Minibinder mutants against a Holothuria leucospilota immunoglobulin V-set domain-containing protein

Target sequence: MCEHRQYLELGKSGIISCSFQEGFFGVFWFNTTNYRSEEPILHFTQSSKTGVGYTSGEYDVLENGSLVIINVTFQHETSFTVAYFQSQRDAALYYDVKVVVLGR

Starting binder: NSEEKDKEPLRELTRTFFDLVDALLALMKNTDDEEKVEKFAEYLMNYLRSAYEELAKEIESEEDKRRLESLAKAFLQFIKELLEFWKKELRNQ

Folding the sequences together gives this model.
Amino acid sequence: MCEHRQYLELGKSGIISCSFQEGFFGVFWFNTTNYRSEEPILHFTQSSKTGVGYTSGEYDVLENGSLVIINVTFQHETSFTVAYFQSQRDAALYYDVKVVVLGR
Amino acid sequence: NSEEKDKEPLRELTRTFFDLVDALLALMKNTDDEEKVEKFAEYLMNYLRSAYEELAKEIESEEDKRRLESLAKAFLQFIKELLEFWKKELRNQ
């Protein structure tokens, strides 16, 4: 589960925090709510971490599945979606998170 | 913008992948027949490979071809891992 609205500070590293069950299978992160028709920015399983958002250095992902925005800009003030695979027997769950960027 | 057509194969492959994973998970939830699930997963992986091969023909940029290939490999690996985890769970009941 992820809180629908999260606040990140401009110019710092930010975390889109989610509470996923221990031992989940994997996640895919998207920087859009149109997730099924867009390339994911990264994906993470217990065996791998990949994606253009990861290899570019713009994003990372924590072991708990939460997304890291390495350097928060106003371009990150958008909606993100995570496709969360809890187990190999359950359908994926999807959570949308609106990021609000706090500036000075 | 002007490059939306060059991104469409990446979007189509992603859409295909999630549709296939949805189908695989549905089968896994409704059966304990390991052979049936294994054969279906192999079918889906072959389908995804064929989709990748056809979509790669539509890309002229070598950078975008490599991006599509990397994505296809990641998607195929995901399906393999899902199958292996399901099989392990089934046998360790």
């Amino acid at each position: 589960m992820c809180e629908h609205r999260q606040y990140l500070e401009l110019g710092k590293s930010g975390i889109i925090s989610c509470s996923f069950q221990e031992g989940f299978f994997g996640v895919f992160w998207f920087n859009t709510t149109n997730y099924r028709s867009e390339e994911p920015i990264l994906h993470f399983t217990q065996s791998s971490k990949t994606g253009v958002g990861y290899t570019s250095g713009e994003y990372d992902v924590l072991e708990n599945g939460s997304l890291v925005i390495i350097n928060v800009t106003f371009q990150h003030e958008t909606s993100f979606t995570v496709a969360y695979f809890q187990s190999q027997r359950d359908a994926a769950l999807y959570y949308d998170v609106k990021v609000v960027v706090l500036g000075r | 913008n002007s490059e939306e057509k060059d991104k469409e194969p990446l979007r189509e492959l992603t859409r295909t992948f999630f549709d296939l994973v949805d189908a695989l998970l549905a089968l896994m939830k409704n059966t304990d027949d390991e052979e049936k699930v294994e054969k279906f997963a192999e079918y889906l992986m072959n389908y995804l490979r064929s989709a990748y091969e056809e979509l790669a023909k539509e890309i002229e940029s070598e950078e975008d071809k490599r991006r599509l290939e990397s994505l296809a490999k990641a998607f195929l690996q995901f399906i393999k891992e899902l199958l292996e985890f399901w099989k392990k769970e089934l046998r360790n009941q």

All structures and binding outcomes here were predicted by computation, and none was measured in an experiment.

The mutant F18L+F85W+E89K scored far below the starting design, which served as the first reference. Binder Phe18, on helix 1, had packed against target Phe28, Phe30, Ala83 and Phe85. On helix 3, binder Phe85 had met target Phe25 and Gln88, while Glu89 only grazed the target. The mutant could not be placed reliably, and no single mutation could be blamed.

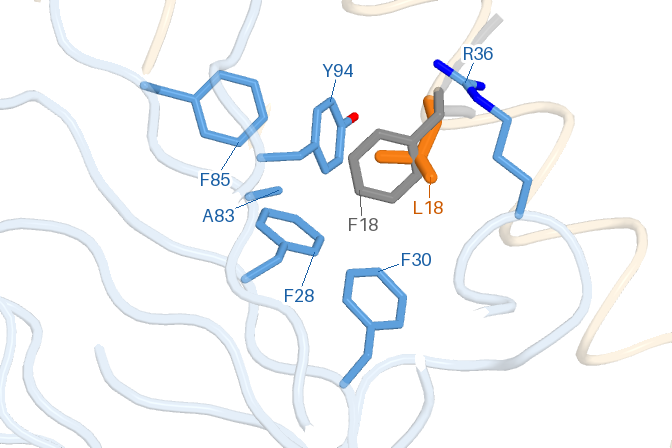
F18L is shown near target Phe28, Phe30, Ala83 and Phe85, with the old side chain gray, the new one orange and target residues blue. Throughout, dashed lines are the polar contacts of just the one model drawn; some don't hold up in repeat predictions, and the text doesn't count them.

M28L scored level with the reference. On binder helix 1, the methionine had only brushed target Gln88, whereas leucine packed against it and formed a backbone hydrogen bond with target Arg89. These added contacts brought no clear predicted benefit, and Met28 stayed.

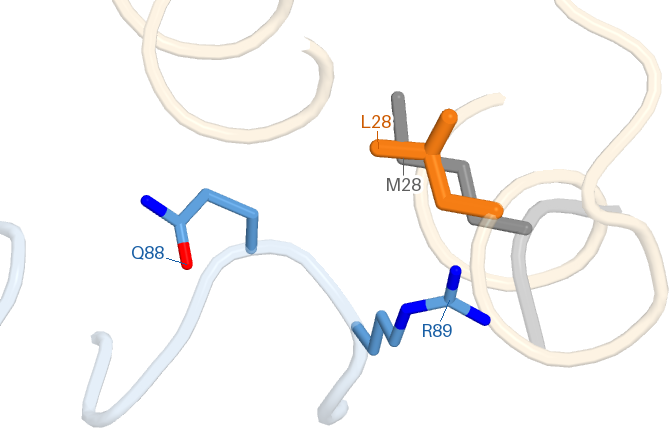
M28L is shown beside target Gln88 and Arg89.

T14R underperformed badly in silico. Binder Thr14, on helix 1, had rested against Glu38 and Pro40 in a target loop, and the mutant had no dependable bound model. Arginine might seem a natural partner for the glutamate, but its long side chain perhaps lacked room.

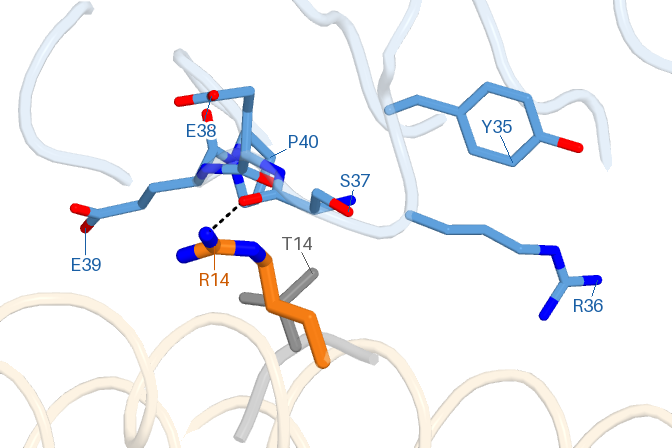
T14R is shown with the target loop from Tyr35 to Pro40.

E81A was predicted to bind worse than the reference. Binder Glu81, on helix 3, had packed against target Phe25 and hydrogen-bonded to target Thr45 and Ser47. Alanine kept the packing but had no carboxylate to accept bonds from those hydroxyls, which probably explained the decline.

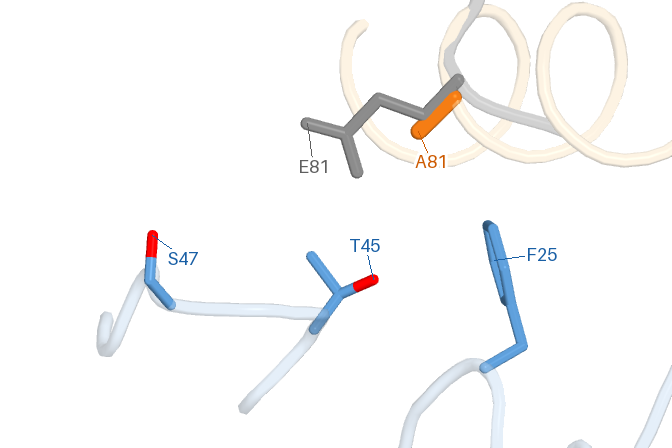
E81A is shown near target Phe25, Thr45 and Ser47.

The double mutant F75M+L82V scored far below the reference. On binder helix 3, Phe75 had covered target Phe28 and Pro40, and Leu82 had lain against target Phe25 and Gln88. Its placement on the target was uncertain. Losing the flat ring or shortening the leucine could each have loosened the packing.

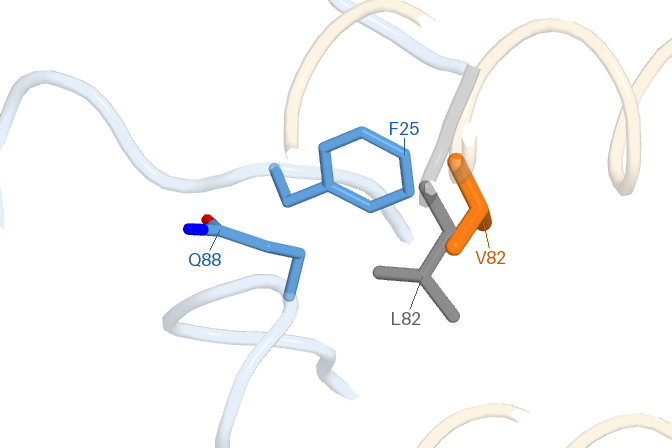
L82V is shown beside target Phe25 and Gln88.

F75K+E81L+L82Y also underperformed by a wide margin in silico, with no trustworthy complex to inspect. On binder helix 3, it put a charge where Phe75 had met nonpolar target residues, removed the hydrogen-bonding group of Glu81 and replaced Leu82 with a bulkier ring. Any of these might have contributed.

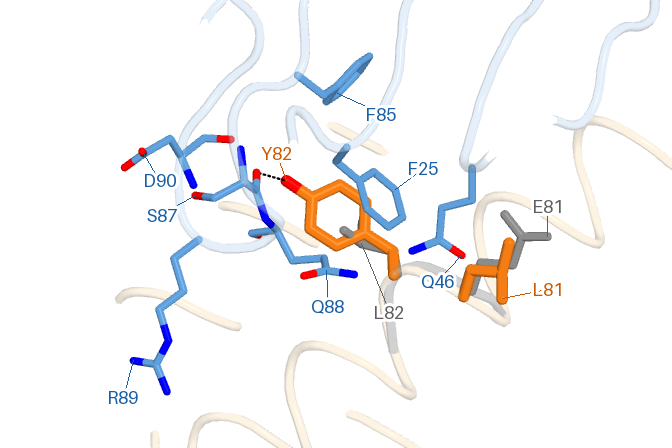
L82Y and E81L are shown near target Phe25, Gln46, Phe85 and Gln88.

L10I+F18Y+E89A was predicted to bind much worse. Binder Leu10 had packed on target Glu39, binder Phe18 had sat among the target's phenylalanines, and binder Glu89 had made only marginal contact. No convincing bound arrangement emerged. A hydroxyl in that nonpolar patch was a plausible cause, though this mutant did not isolate it.

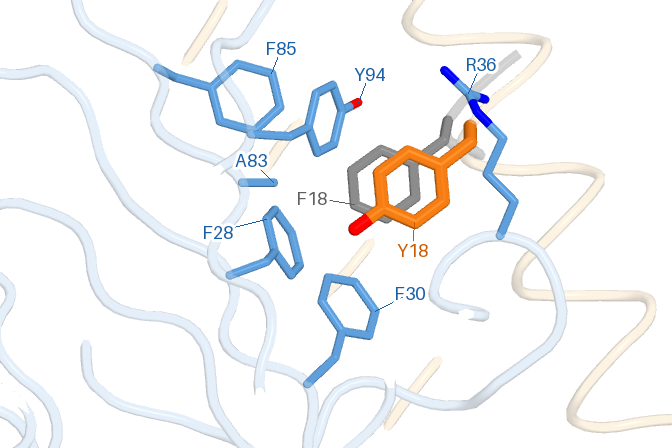
F18Y is shown among target Phe28, Phe30, Ala83 and Phe85.

F85A+W86V outperformed the reference in silico. Near the end of binder helix 3, Phe85 had touched target Phe25 and Gln88, and Trp86 had leaned on target Arg89. Both smaller replacements packed on Gln88, and binder Glu89 now packed on Arg89. On helix 1, binder Arg15 and Phe18 gained backbone hydrogen bonds with target Arg36, while Leu25 left Gln88. Less bulk may have let the helices settle more closely, although neither mutation was tested alone. Both were carried into the new reference.

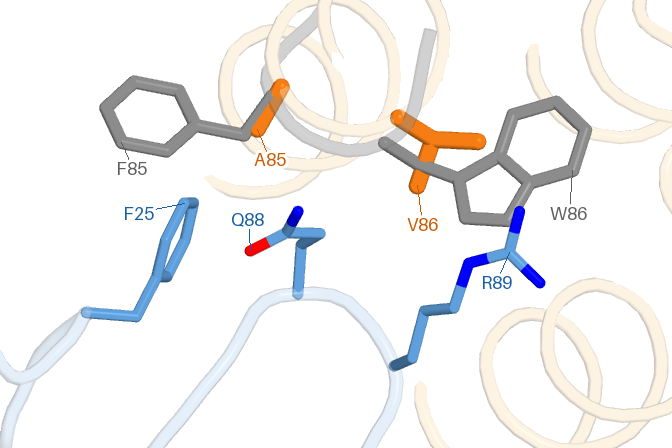
F85A and W86V are shown with target Phe25, Gln88 and Arg89.

T14H scored far below this reference. Binder Thr14 had been packing against target Glu38, and histidine left the binding geometry unresolved. As with arginine, a larger side chain seemed hard to fit against this loop.

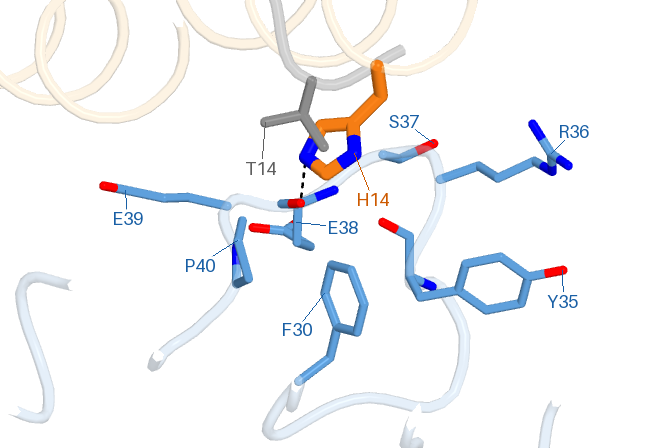
T14H is shown near target Phe30 and the loop from Tyr35 to Pro40.

With F18R, the binder was predicted to bind far worse. Its Phe18 had packed on target Phe28, Phe30 and Phe85, and the mutant found no reliable placement. Burying a charge among these rings, near the positive target Arg36, was probably costly.

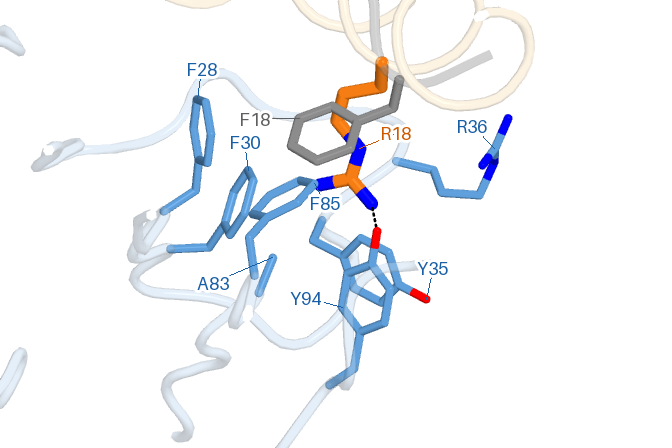
F18R is shown with target Phe28, Phe30, Arg36 and Phe85.

L82R underperformed heavily in silico. The binder's arginine kept the leucine's contacts with target Phe25 and Gln88, reached target Phe85 and hydrogen-bonded to the backbone of target Ser87, Gln88 and Asp90. Binder Leu25 shifted from target Phe85 to Asp90 and Ala91, and binder Arg15 lost its backbone bond to target Arg36. The new bonds may not have repaid the cost of moving a charge out of water into a site suited to leucine.

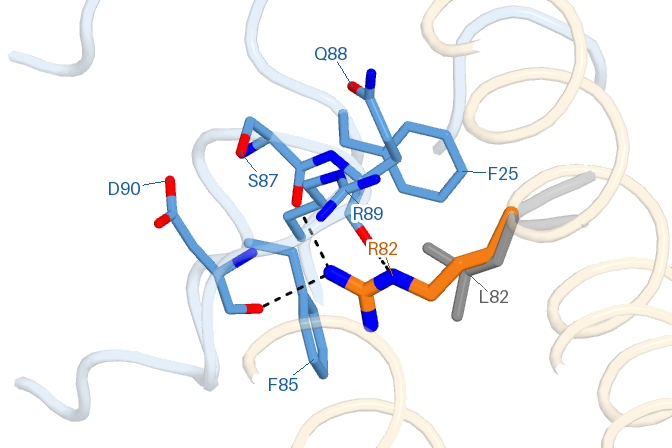
L82R is shown with target Phe25, Phe85, Ser87, Gln88 and Asp90.

T14Q+D22P scored far below the reference and gave no credible complex. Binder Thr14 had contacted target Glu38, and binder Asp22 had formed a salt bridge with target Arg36. Glutamine again enlarged position 14, while proline removed the charge and could have distorted helix 1. Their effects could not be separated.

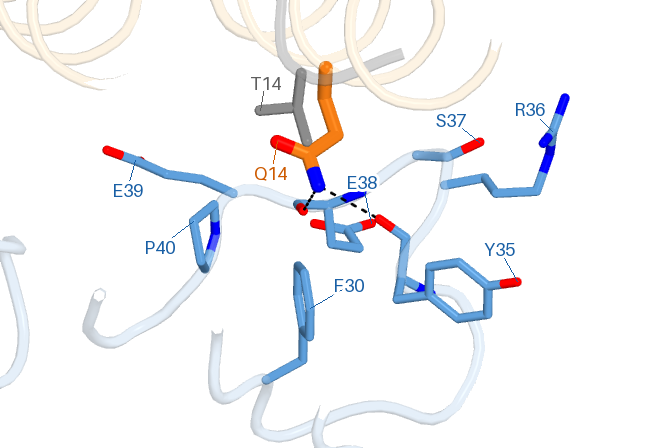
T14Q is shown beside target Arg36, Ser37, Glu38 and Pro40.

The pair D22S+L82K was predicted to bind much worse. Binder Ser22 made no lasting contact in place of the salt bridge to target Arg36, and the backbone bonds of binder Arg15 and Phe18 to that residue also disappeared. Binder Lys82 still packed on target Phe25 and Gln88 and bonded to the backbone of Ser87 and Gln88. This resembled L82R, though the lost salt bridge could have shared the blame.

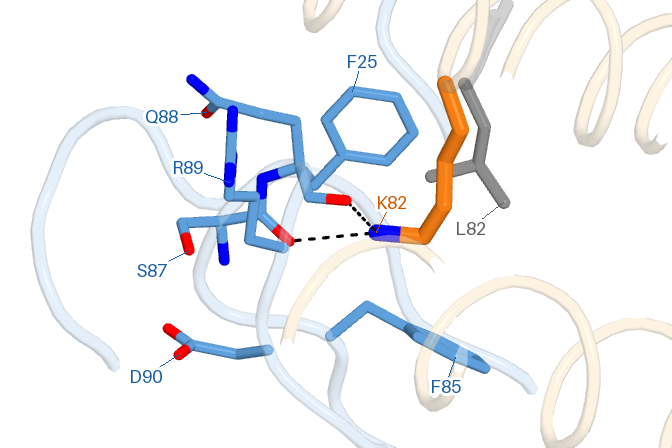
L82K is shown near target Phe25, Ser87 and Gln88.

D19Y scored about the same as the reference and was not kept. On binder helix 1, Asp19 had formed a salt bridge with target Arg36, whereas tyrosine had no persistent partner. Binder Arg15 and Phe18 also lost their backbone bonds to Arg36. These interactions appeared dispensable, perhaps because binder Asp22 remained to pair with the arginine.

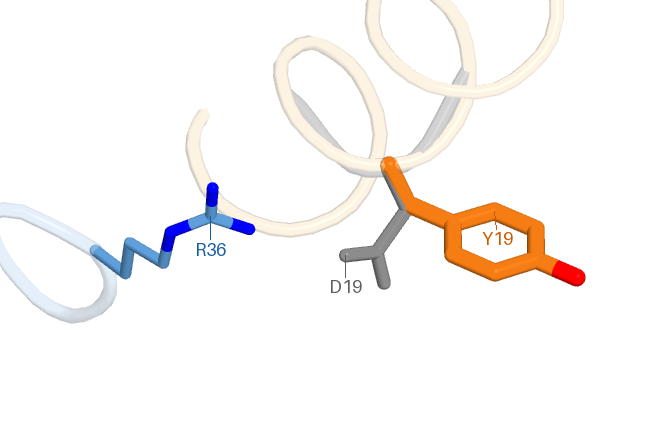
D19Y is shown beside target Arg36.

L90M left predicted binding essentially unchanged. At the end of binder helix 3, leucine and methionine alike only skimmed target Arg89, so the exchange probably had little to act on. Leu90 was retained.

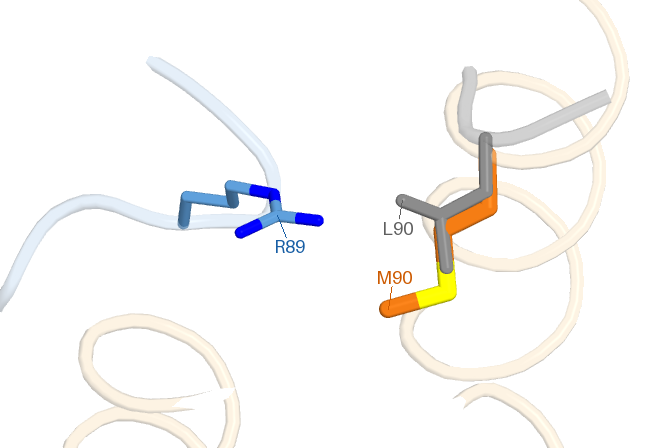
L90M is shown near target Arg89.

On its own, F18Y scored far below the reference. Binder Phe18 had fitted against target Phe28, Phe30 and Phe85, and adding just a hydroxyl left no well-defined complex. Together with the other substitutions here, this suggested a snug, nonpolar site with little tolerance for a different shape or a polar tip.

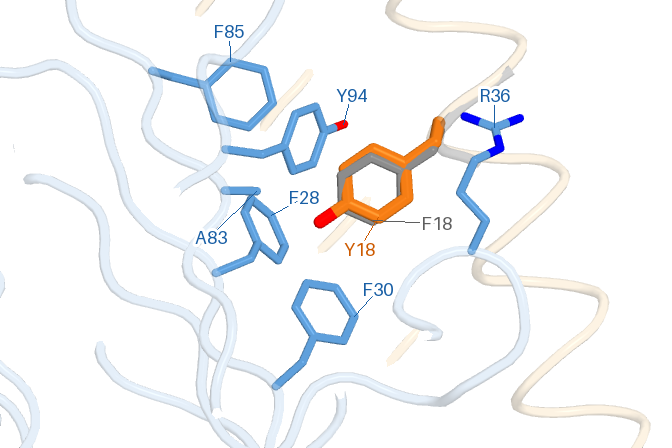
F18Y is shown with target Phe28, Phe30, Ala83, Phe85 and Tyr94.

V37A was predicted to bind better and became the reference. Neither valine nor alanine, on binder helix 2, had sustained contact with the target. Elsewhere, binder Leu25 gained packing on target Asp90 and Ala91, and binder Asp32 lost a salt bridge to target Arg89. Alanine favors helices and may have adjusted the bundle, but the contacts did not explain the gain, since Leu25 had made the same additions in L82R.

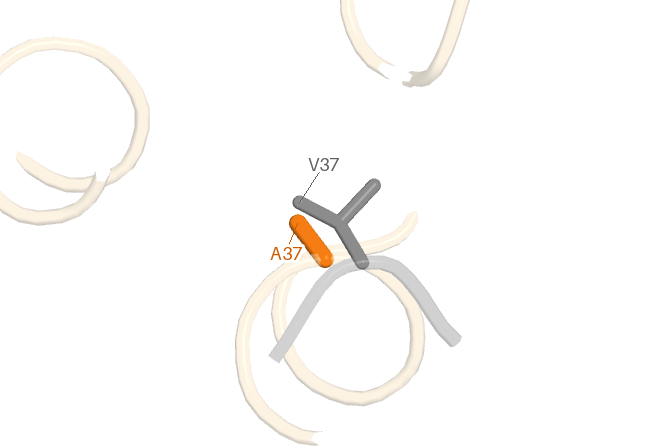
V37A is shown with no target residue close enough to draw.

M28D+A85D underperformed sharply in silico. Binder Met28 had packed on target Arg89 and formed a backbone hydrogen bond with it, while binder Ala85 had sat against target Gln88. The mutant could not be positioned with any certainty. Aspartate is a poor helix former and costly to bury, so either substitution might have been responsible.

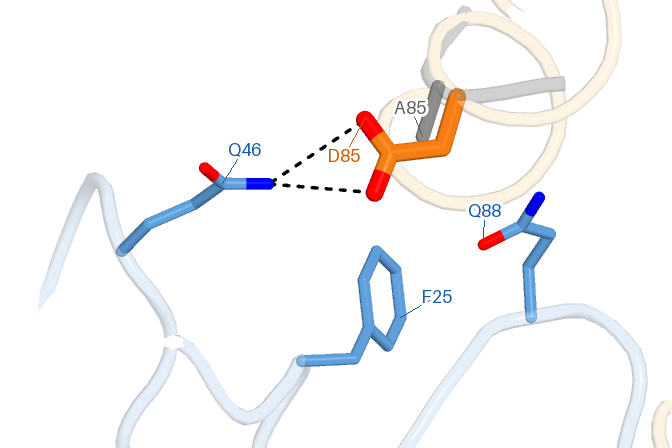
A85D is shown near target Phe25, Gln46 and Gln88.

E53K+D64Y+Q77S scored above the reference, and all three mutations were kept. Binder position 53, on helix 2, and positions 64 and 77, on helix 3, had no stable target contact before or after. Binder Glu81 gained packing on target Thr45. The binder also became less negative, which might have suited the acidic target, but the cause and each mutation's share remained unclear.

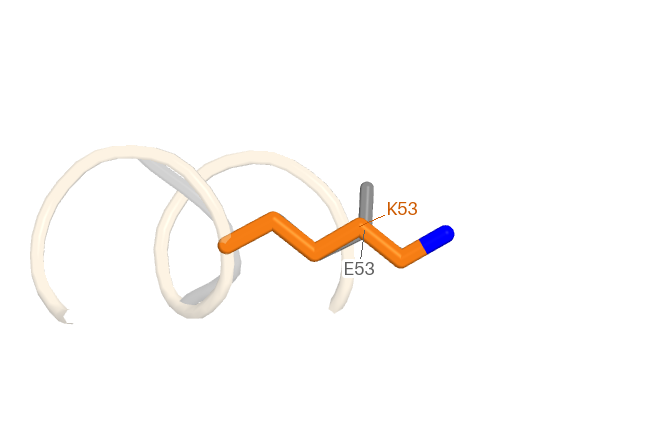
E53K is shown without target residues, as none lies near enough.

This mutant was the best design overall. It carried V37A+E53K+D64Y+Q77S+F85A+W86V, scored far above the starting binder and had a confidently predicted interface.

Final binder: NSEEKDKEPLRELTRTFFDLVDALLALMKNTDDEEKAEKFAEYLMNYLRSAYKELAKEIESEEYKRRLESLAKAFLSFIKELLEAVKKELRNQ

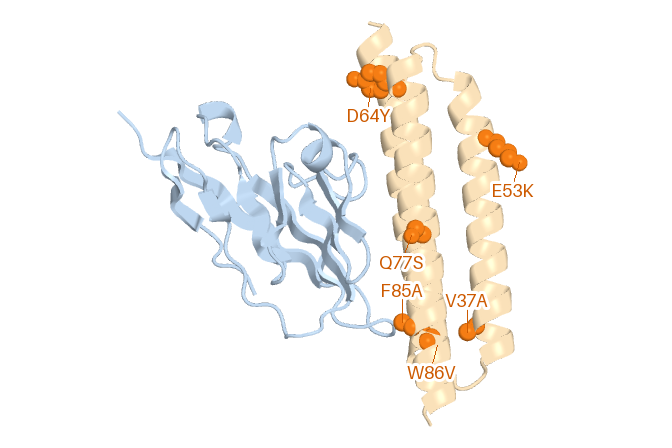
The final complex is shown with the target pale blue, the binder pale orange and the side chains that differ from the start as orange spheres.

The predictions favored a nonpolar face on binder helices 1 and 3 covering target Phe25, Phe28, Phe30 and Phe85. Binder Phe18 was central, supported by Phe17, Val21, Leu25, Phe75, Phe78 and Leu82. Phenylalanine was preferred at 18, leucine at 82 and the compact threonine at 14. The small pair Ala85 and Val86 suited the target's Gln88 and Arg89 loop better than the original aromatics.

Around that core, the predictions favored binder Glu81 bonding to target Thr45 and Ser47. The best model also paired binder Arg11 and Arg67 with target Glu38 and Glu39, and binder Asp19, Asp22, Lys29 and Glu89 with target Arg36, Asp90 and Arg89. Of these salt bridges, only that of Asp19 was removed in isolation, with no evident cost.

The predictions argued against larger residues at binder position 14, a hydroxyl or charge at 18, and a positive charge at 82 even when it added hydrogen bonds. They also favored exploring positions away from the interface, where mutations improved predicted binding without touching the target.